# Designing an antibody against a Caldimicrobium RNA-binding protein

The target is an RNA-binding protein from Caldimicrobium, or possibly one domain of it.

Target sequence: MCQAKIWVRVKGEEREVARDITQLEVKGDSLLLKTFFEAPKEIKGRIKEIDFLKGKVIIEADEFPQ

The binder is an antibody Fv, with each chain numbered sequentially as shown rather than by an antibody convention.

Starting heavy and light chains: VH: QVQLVQSGAEVKKPGSSVKVSCKASGGTLSTYAISWVRQAPGQGLEWMGWILLTFNLTNYAQKFQGRVIITADESSNTAYMELNSLKSEDTAVYYCAKEMPFSSGWSYTPGQGALDIWGQGTMVTVSS VL: DIVLTQTPLSLPVSLGDQASISCRSSQSLLDSDGNTPLHWYLQKPGQSPKLLIYKASNRASGVPDRFSGSGSGTDFTLKISRVEAEDLGVYFCSQALPNQPPTFGAGTKLELK

The site on the target centres on two stretches of strand and loop, Thr22 to Gly28 and Arg46 to Val57, together with the amino terminus. Heavy CDR-H2 runs alongside the first stretch and CDR-H3 alongside the second, each making backbone hydrogen bonds.

All structures and binding changes here come from computer prediction, not measurement. Each design is compared with its parent, the best design so far. Binder residues are labelled heavy or light.

## 1. Heavy Phe55→Thr, Leu57→Ile and Phe102→Leu

Heavy Phe55 sits among the target's Ala4, Ile50, Phe52, Gly55 and Val57. Heavy Leu57, also in CDR-H2, touches target Leu24 and Ile47, while heavy Phe102 in CDR-H3 has no consistent partner.

These swaps severely compromise predicted affinity, and the parent stays. The variant has no reliable pose. Removing a ring from a nonpolar patch is a plausible cause, but the three swaps cannot be separated here.

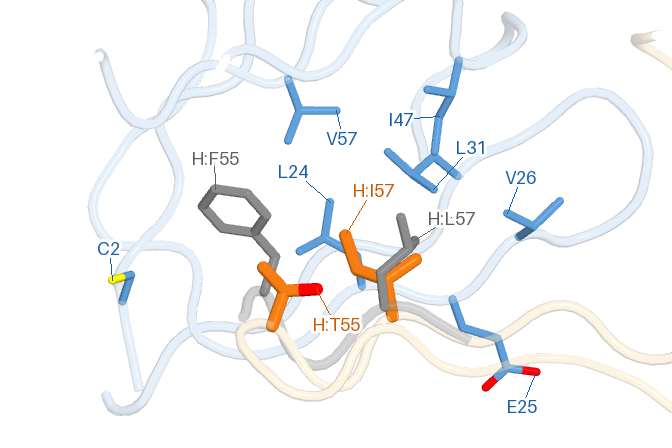
Heavy Phe55→Thr and Leu57→Ile, laid onto the parent's pose near target Cys2, Leu24, Ile47 and Val57, with old side chains gray, new ones orange and target residues blue. Dashes in these pictures mark polar contacts in a single prediction; the text counts only contacts that most of the models share.

## 2. Heavy Ser107→Lys

Heavy Ser107, in CDR-H3, touches and hydrogen-bonds to target Glu49.

Lysine is predicted to make the binder tighter and is carried forward. It forms a salt bridge with Glu49 and rests against target Asp51, while heavy Phe55 picks up target Gln3. A positive side chain may suit these acidic neighbours, although the new contacts do not prove that charge is the cause.

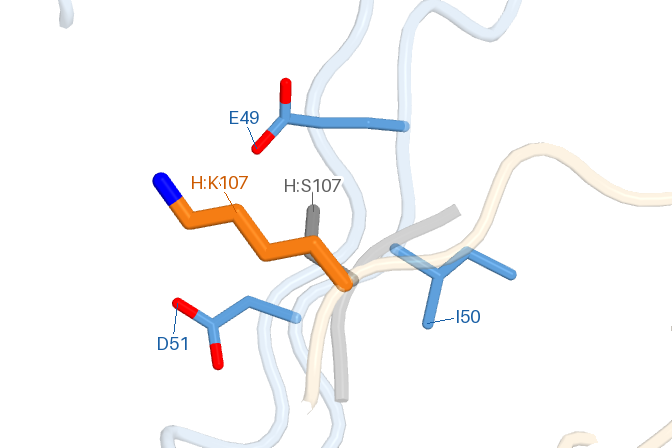
Heavy Ser107→Lys beside target Glu49, Ile50 and Asp51.

## 3. Heavy Thr31→Leu, Leu52→Asn and Asn56→Asp

Heavy Thr31 grazes target Phe52, and heavy Leu52 packs against it. Heavy Asn56 touches target Met1 and Gln23 and pairs its backbone with target Leu24.

The result is likely a far poorer binder than the parent, and it is dropped. No dependable pose emerges. A polar amide beside Phe52, or a new negative charge at the strand pairing, could be responsible.

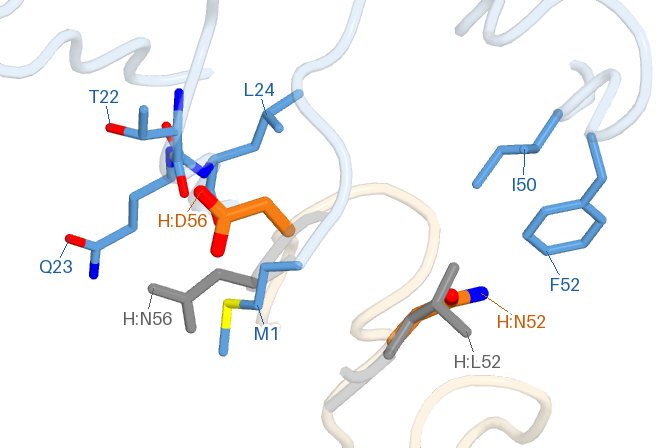
Heavy Asn56→Asp and Leu52→Asn, laid onto the parent's pose near target Gln23, Leu24 and Phe52.

## 4. Heavy Leu52→Ala and Trp106→Arg, light Asn99→Asp

Heavy Leu52 and Trp106 both touch target Phe52. The tryptophan also bonds to its backbone and contacts target Leu53. Light Asn99, in CDR-L3, lies against target Arg46.

Together the swaps weaken the predicted interaction, so none is kept. With the pose uncertain, we can only suspect lost packing around Phe52.

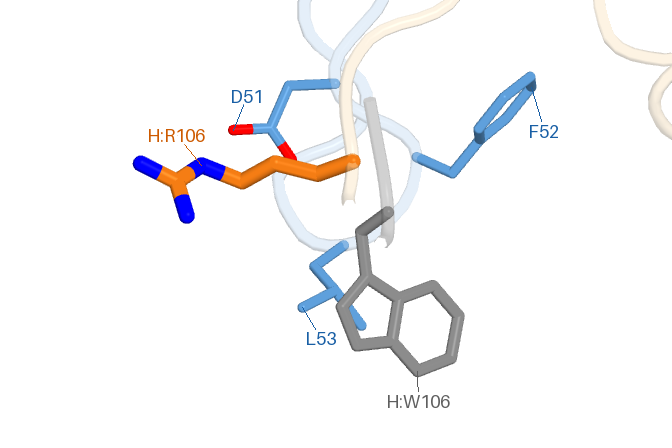
Heavy Trp106→Arg with target Asp51, Phe52 and Leu53.

## 5. Heavy Leu57→Ile

Heavy Leu57 lies against the target's nonpolar Leu24 and Ile47.

This swap boosts predicted affinity and joins the parent. Isoleucine keeps the same partners. Heavy Asn56 gains a hydrogen bond to the backbone of target Thr22, and heavy Trp106 loses its packing against Phe52. Side chains branched at the beta carbon favor extended backbones, so isoleucine may steady the strand pairing. The loss in design 1 now points toward its other swaps.

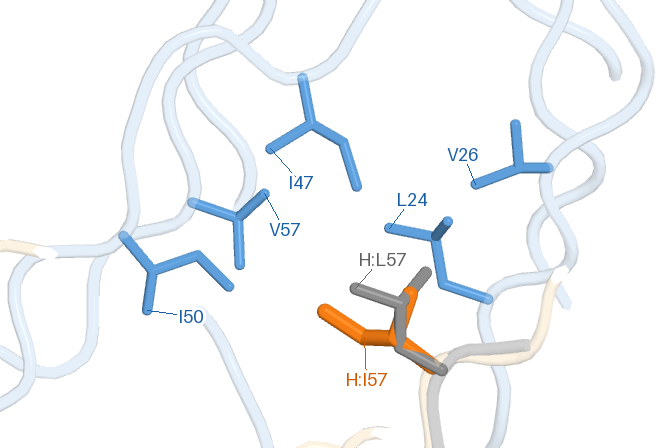
Heavy Leu57→Ile among target Leu24, Val26, Ile47, Ile50 and Val57.

## 6. Heavy Trp106→Arg

Heavy Trp106 contacts target Leu53 and makes a backbone hydrogen bond with target Phe52.

Arginine likely leaves binding neither tighter nor looser, and the parent stands. It touches Leu53 and forms a salt bridge with target Asp51, but sits near the positive target Lys54 and lacks the backbone bond. Heavy Lys107 loses Asp51, while heavy Tyr108 gains packing against target Ile50. Gains and losses appear to cancel, suggesting that arginine alone does not explain design 4.

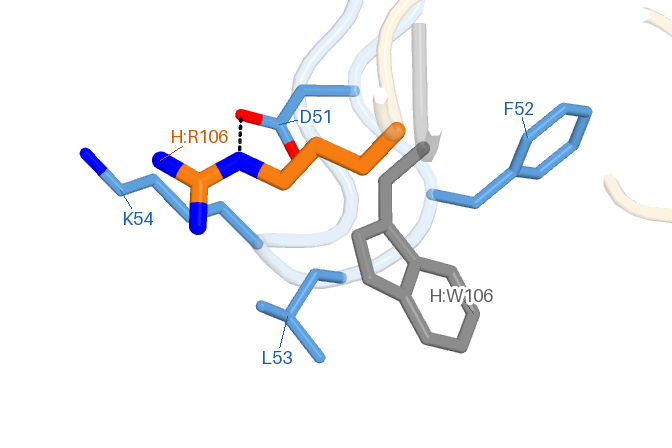
Heavy Trp106→Arg near target Asp51, Phe52, Leu53 and Lys54.

## 7. Light Asp33→Asn

Light Asp33, in CDR-L1, forms a salt bridge with target Lys48.

This design is likely on par with the parent and is not adopted. The neutral asparagine only brushes Lys48. The bridge apparently contributes little, as is common where water competes for both charges.

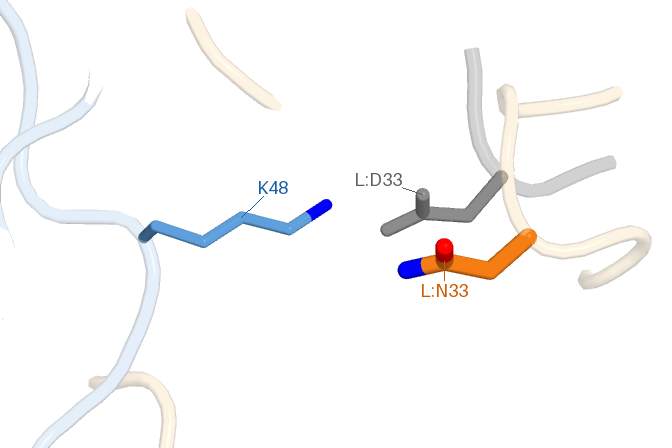
Light Asp33→Asn beside target Lys48.

## 8. Heavy Phe55→Leu

In this parent, heavy Phe55 touches target Cys2, Gln3, Ala4, Ile50, Phe52 and Gly55.

The thing to know about this swap is that it weakens the modelled interaction, so phenylalanine stays. Leucine retains only Ala4 and Ile50. Being nonpolar seems insufficient: the patch probably needs the breadth of a ring.

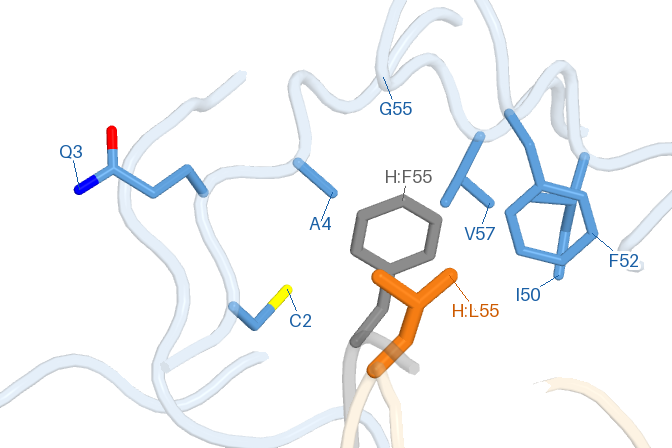
Heavy Phe55→Leu among target Cys2, Ala4, Ile50, Phe52 and Gly55.

## 9. Heavy Leu52→Tyr, Asn59→Val and Trp106→Lys

Heavy Leu52 touches target Phe52, and heavy Asn59 touches target Val26. Heavy Trp106 meets target Leu53 and the backbone of Phe52.

The combination sharply reduces predicted affinity and is discarded. It cannot be placed reliably on the target. Tyrosine may crowd Phe52. Every design so far that replaces heavy Leu52 fares worse, though always alongside other swaps.

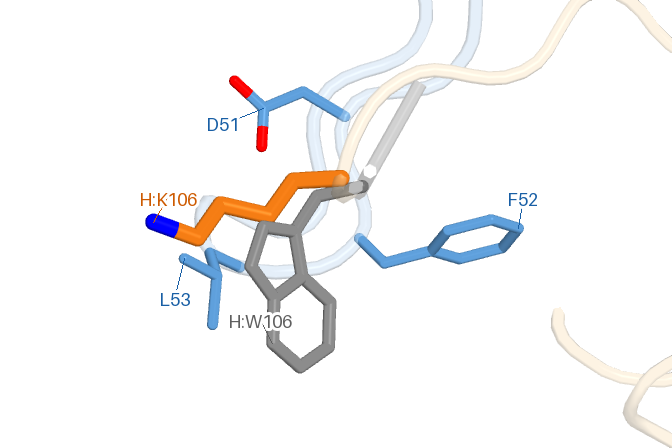
Heavy Trp106→Lys with target Asp51, Phe52 and Leu53.

## 10. Heavy Thr58→Pro, Trp106→Phe and Gln112→Gly

Heavy Thr58 makes backbone hydrogen bonds with target Leu24 and Val26. Heavy Trp106 again meets target Phe52 and Leu53, while heavy Gln112 has no lasting contact.

These swaps likely make the binder much looser, and the parent remains. The pose is unresolved. Proline is a natural suspect because it lacks the amide hydrogen used in strand pairing, but it is not tested alone.

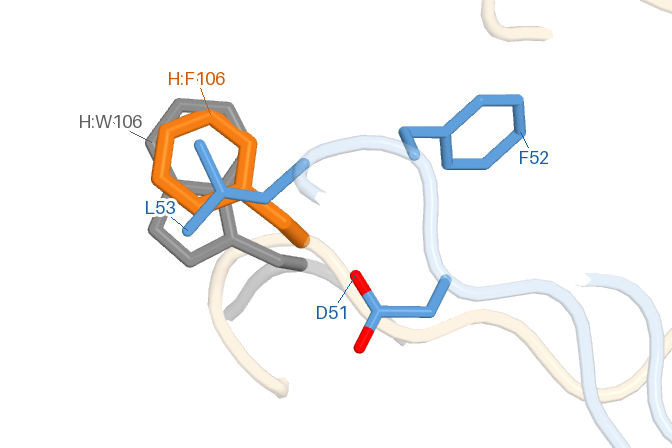
Heavy Trp106→Phe with target Asp51, Phe52 and Leu53.

## 11. Heavy Asn59→Phe

Heavy Asn59, at the end of CDR-H2, rests against target Val26.

Predicted binding is on par with the parent's, and asparagine stays. Phenylalanine touches the same valine, and heavy Tyr108 adds packing against target Ile50. The ring finds no further partner, which may be why its extra bulk brings no benefit.

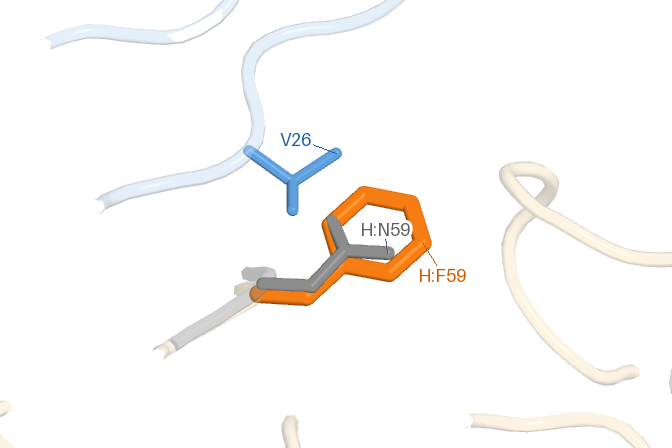
Heavy Asn59→Phe beside target Val26.

## 12. Heavy Thr58→Leu

Heavy Thr58 engages target Leu24 and Val26 through backbone hydrogen bonds.

Leucine strengthens the predicted interaction and is carried forward. The backbone bonds survive, and the side chain now lies against target Gln23. Even polar residues have nonpolar carbon stems, and covering one probably adds useful packing to the strand pairing.

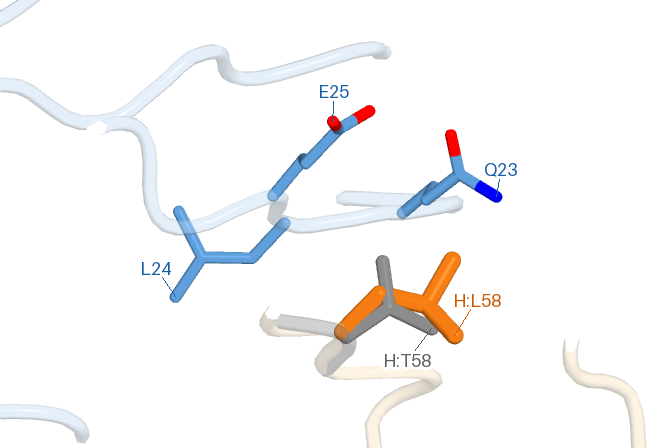
Heavy Thr58→Leu opposite target Gln23, Leu24 and Glu25.

## 13. Heavy Lys107→Thr

Heavy Lys107 has a salt bridge with target Glu49 and touches target Asp51.

The swap spares predicted affinity without improving it, so lysine stays. Threonine loses both contacts and merely skims target Ile50. The salt bridge therefore seems dispensable in this parent, which qualifies our reading of design 2. Threonine's preference for strands might compensate, but the contacts do not explain the tie.

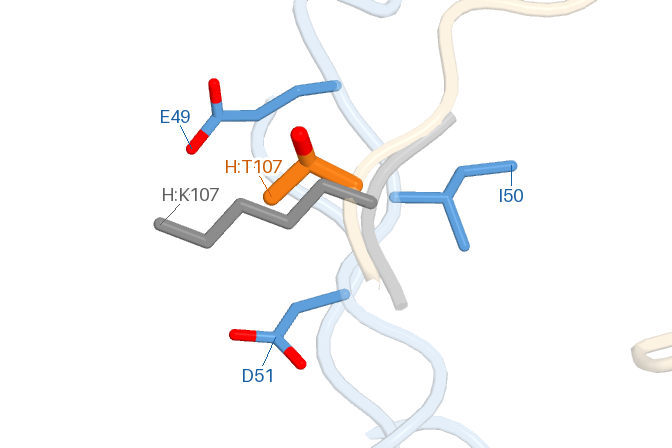
Heavy Lys107→Thr beside target Glu49, Ile50 and Asp51.

## 14. Heavy Phe55→Asn

Heavy Phe55 now contacts target Cys2, Ala4, Ile50, Phe52 and Gly55.

Asparagine is expected to make the binder far looser and is rejected. Only the contact with Ile50 remains. Small and polar, it probably leaves the patch underfilled and its own amide poorly satisfied, which would explain a larger loss than with leucine.

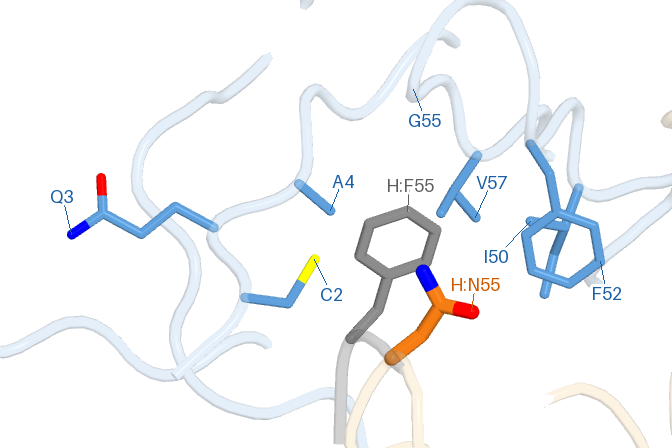
Heavy Phe55→Asn among target Cys2, Ala4, Ile50, Phe52 and Gly55.

## 15. Heavy Phe55→Glu

The same heavy Phe55 ring spans the patch from target Cys2 and Ala4 to Ile50, Phe52 and Gly55.

Glutamate gives what is likely a much poorer binder, and the parent is retained. No convincing pose is found. Besides losing the ring's packing, the design would presumably have to strip water from a charge in nonpolar surroundings.

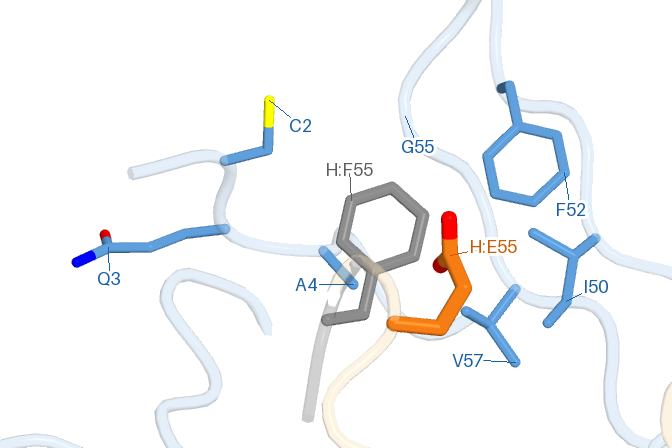
Heavy Phe55→Glu, laid onto the parent's pose near target Ala4, Ile50, Phe52 and Val57.

## 16. Heavy Tyr32→Leu, Thr54→Met and Asn59→Met

Heavy Tyr32, in CDR-H1, has no consistent target contact. Heavy Thr54 touches target Phe52, and heavy Asn59 touches target Val26.

Together these swaps strengthen the predicted interaction, and all three are kept. The methionines keep their predecessors' partners, heavy Leu32 has no regular partner, and heavy Ile57 loses target Ile47. Flexible nonpolar chains may fit Phe52 and Val26 more closely, but the contacts show no clear cause and no single swap can take the credit.

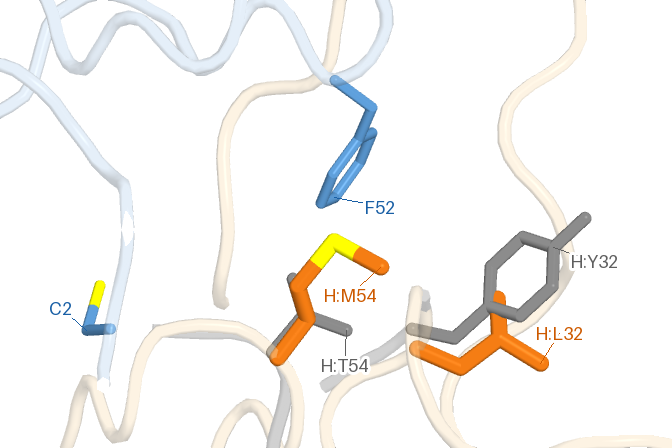
Heavy Thr54→Met and Tyr32→Leu, shown with target Cys2 and Phe52.

## 17. Heavy Leu58→Ile

Heavy Leu58 lies across target Gln23 and Glu25, with backbone bonds to target Leu24 and Val26.

Isoleucine leaves predicted affinity about where it is, so leucine stays. It preserves the backbone bonds and the Gln23 contact but loses Glu25, while heavy Met54 gains target Cys2. Either aliphatic shape seems to serve.

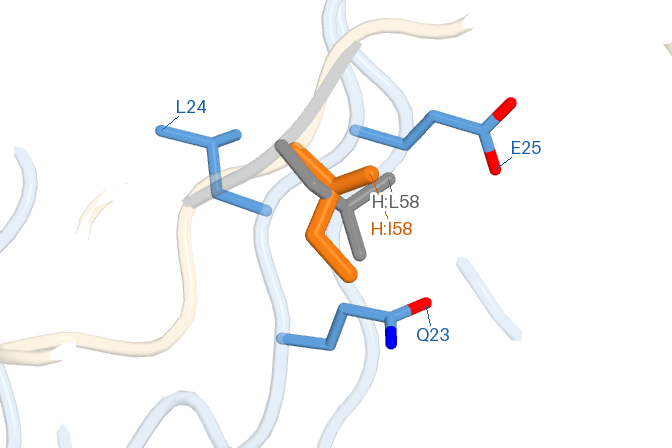
Heavy Leu58→Ile opposite target Gln23, Leu24 and Glu25.

## The resulting binder

The best overall is design 16, which has a confidently modelled interface and is predicted to bind far better than the start. It carries heavy Tyr32→Leu, Thr54→Met, Leu57→Ile, Thr58→Leu, Asn59→Met and Ser107→Lys, with the light chain unchanged.

Final heavy and light chains: VH: QVQLVQSGAEVKKPGSSVKVSCKASGGTLSTLAISWVRQAPGQGLEWMGWILLMFNILMYAQKFQGRVIITADESSNTAYMELNSLKSEDTAVYYCAKEMPFSSGWKYTPGQGALDIWGQGTMVTVSS VL: DIVLTQTPLSLPVSLGDQASISCRSSQSLLDSDGNTPLHWYLQKPGQSPKLLIYKASNRASGVPDRFSGSGSGTDFTLKISRVEAEDLGVYFCSQALPNQPPTFGAGTKLELK

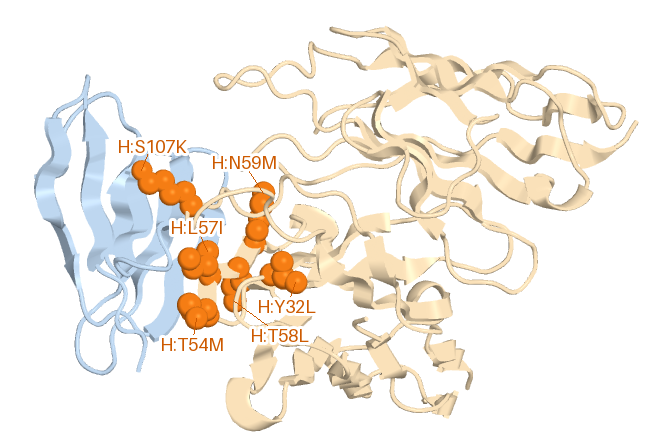
The whole final complex, with the target pale blue, the binder pale orange and side chains that differ from the start as orange spheres.

## What this target wants

The predictions favor backbone pairing reinforced by nonpolar packing. Heavy Asn56 and Leu58 pair with the target strand at Leu24 and Val26, while heavy Trp106, Tyr108 and Thr109 bond to the backbone of target Phe52, Ile50 and Lys48.

The clearest preference is for phenylalanine at heavy 55, against target Ala4, Ile50, Phe52 and Gly55. Isoleucine is favored at heavy 57, and leucine or isoleucine at heavy 58. Methionines at heavy 54 and 59 are supported only as a package with heavy Leu32.

Charge pairs appear to matter less. Lysine improves on serine at heavy 107, yet threonine later matches it. Heavy 106 tolerates arginine, and light 33 can lose its charge.

Above all, the predictions argue against smaller, polar or charged residues at heavy 55. More tentatively, since the evidence comes from combined swaps, they argue against replacing heavy Leu52 beside target Phe52 or putting proline into the strand pairing at heavy 58.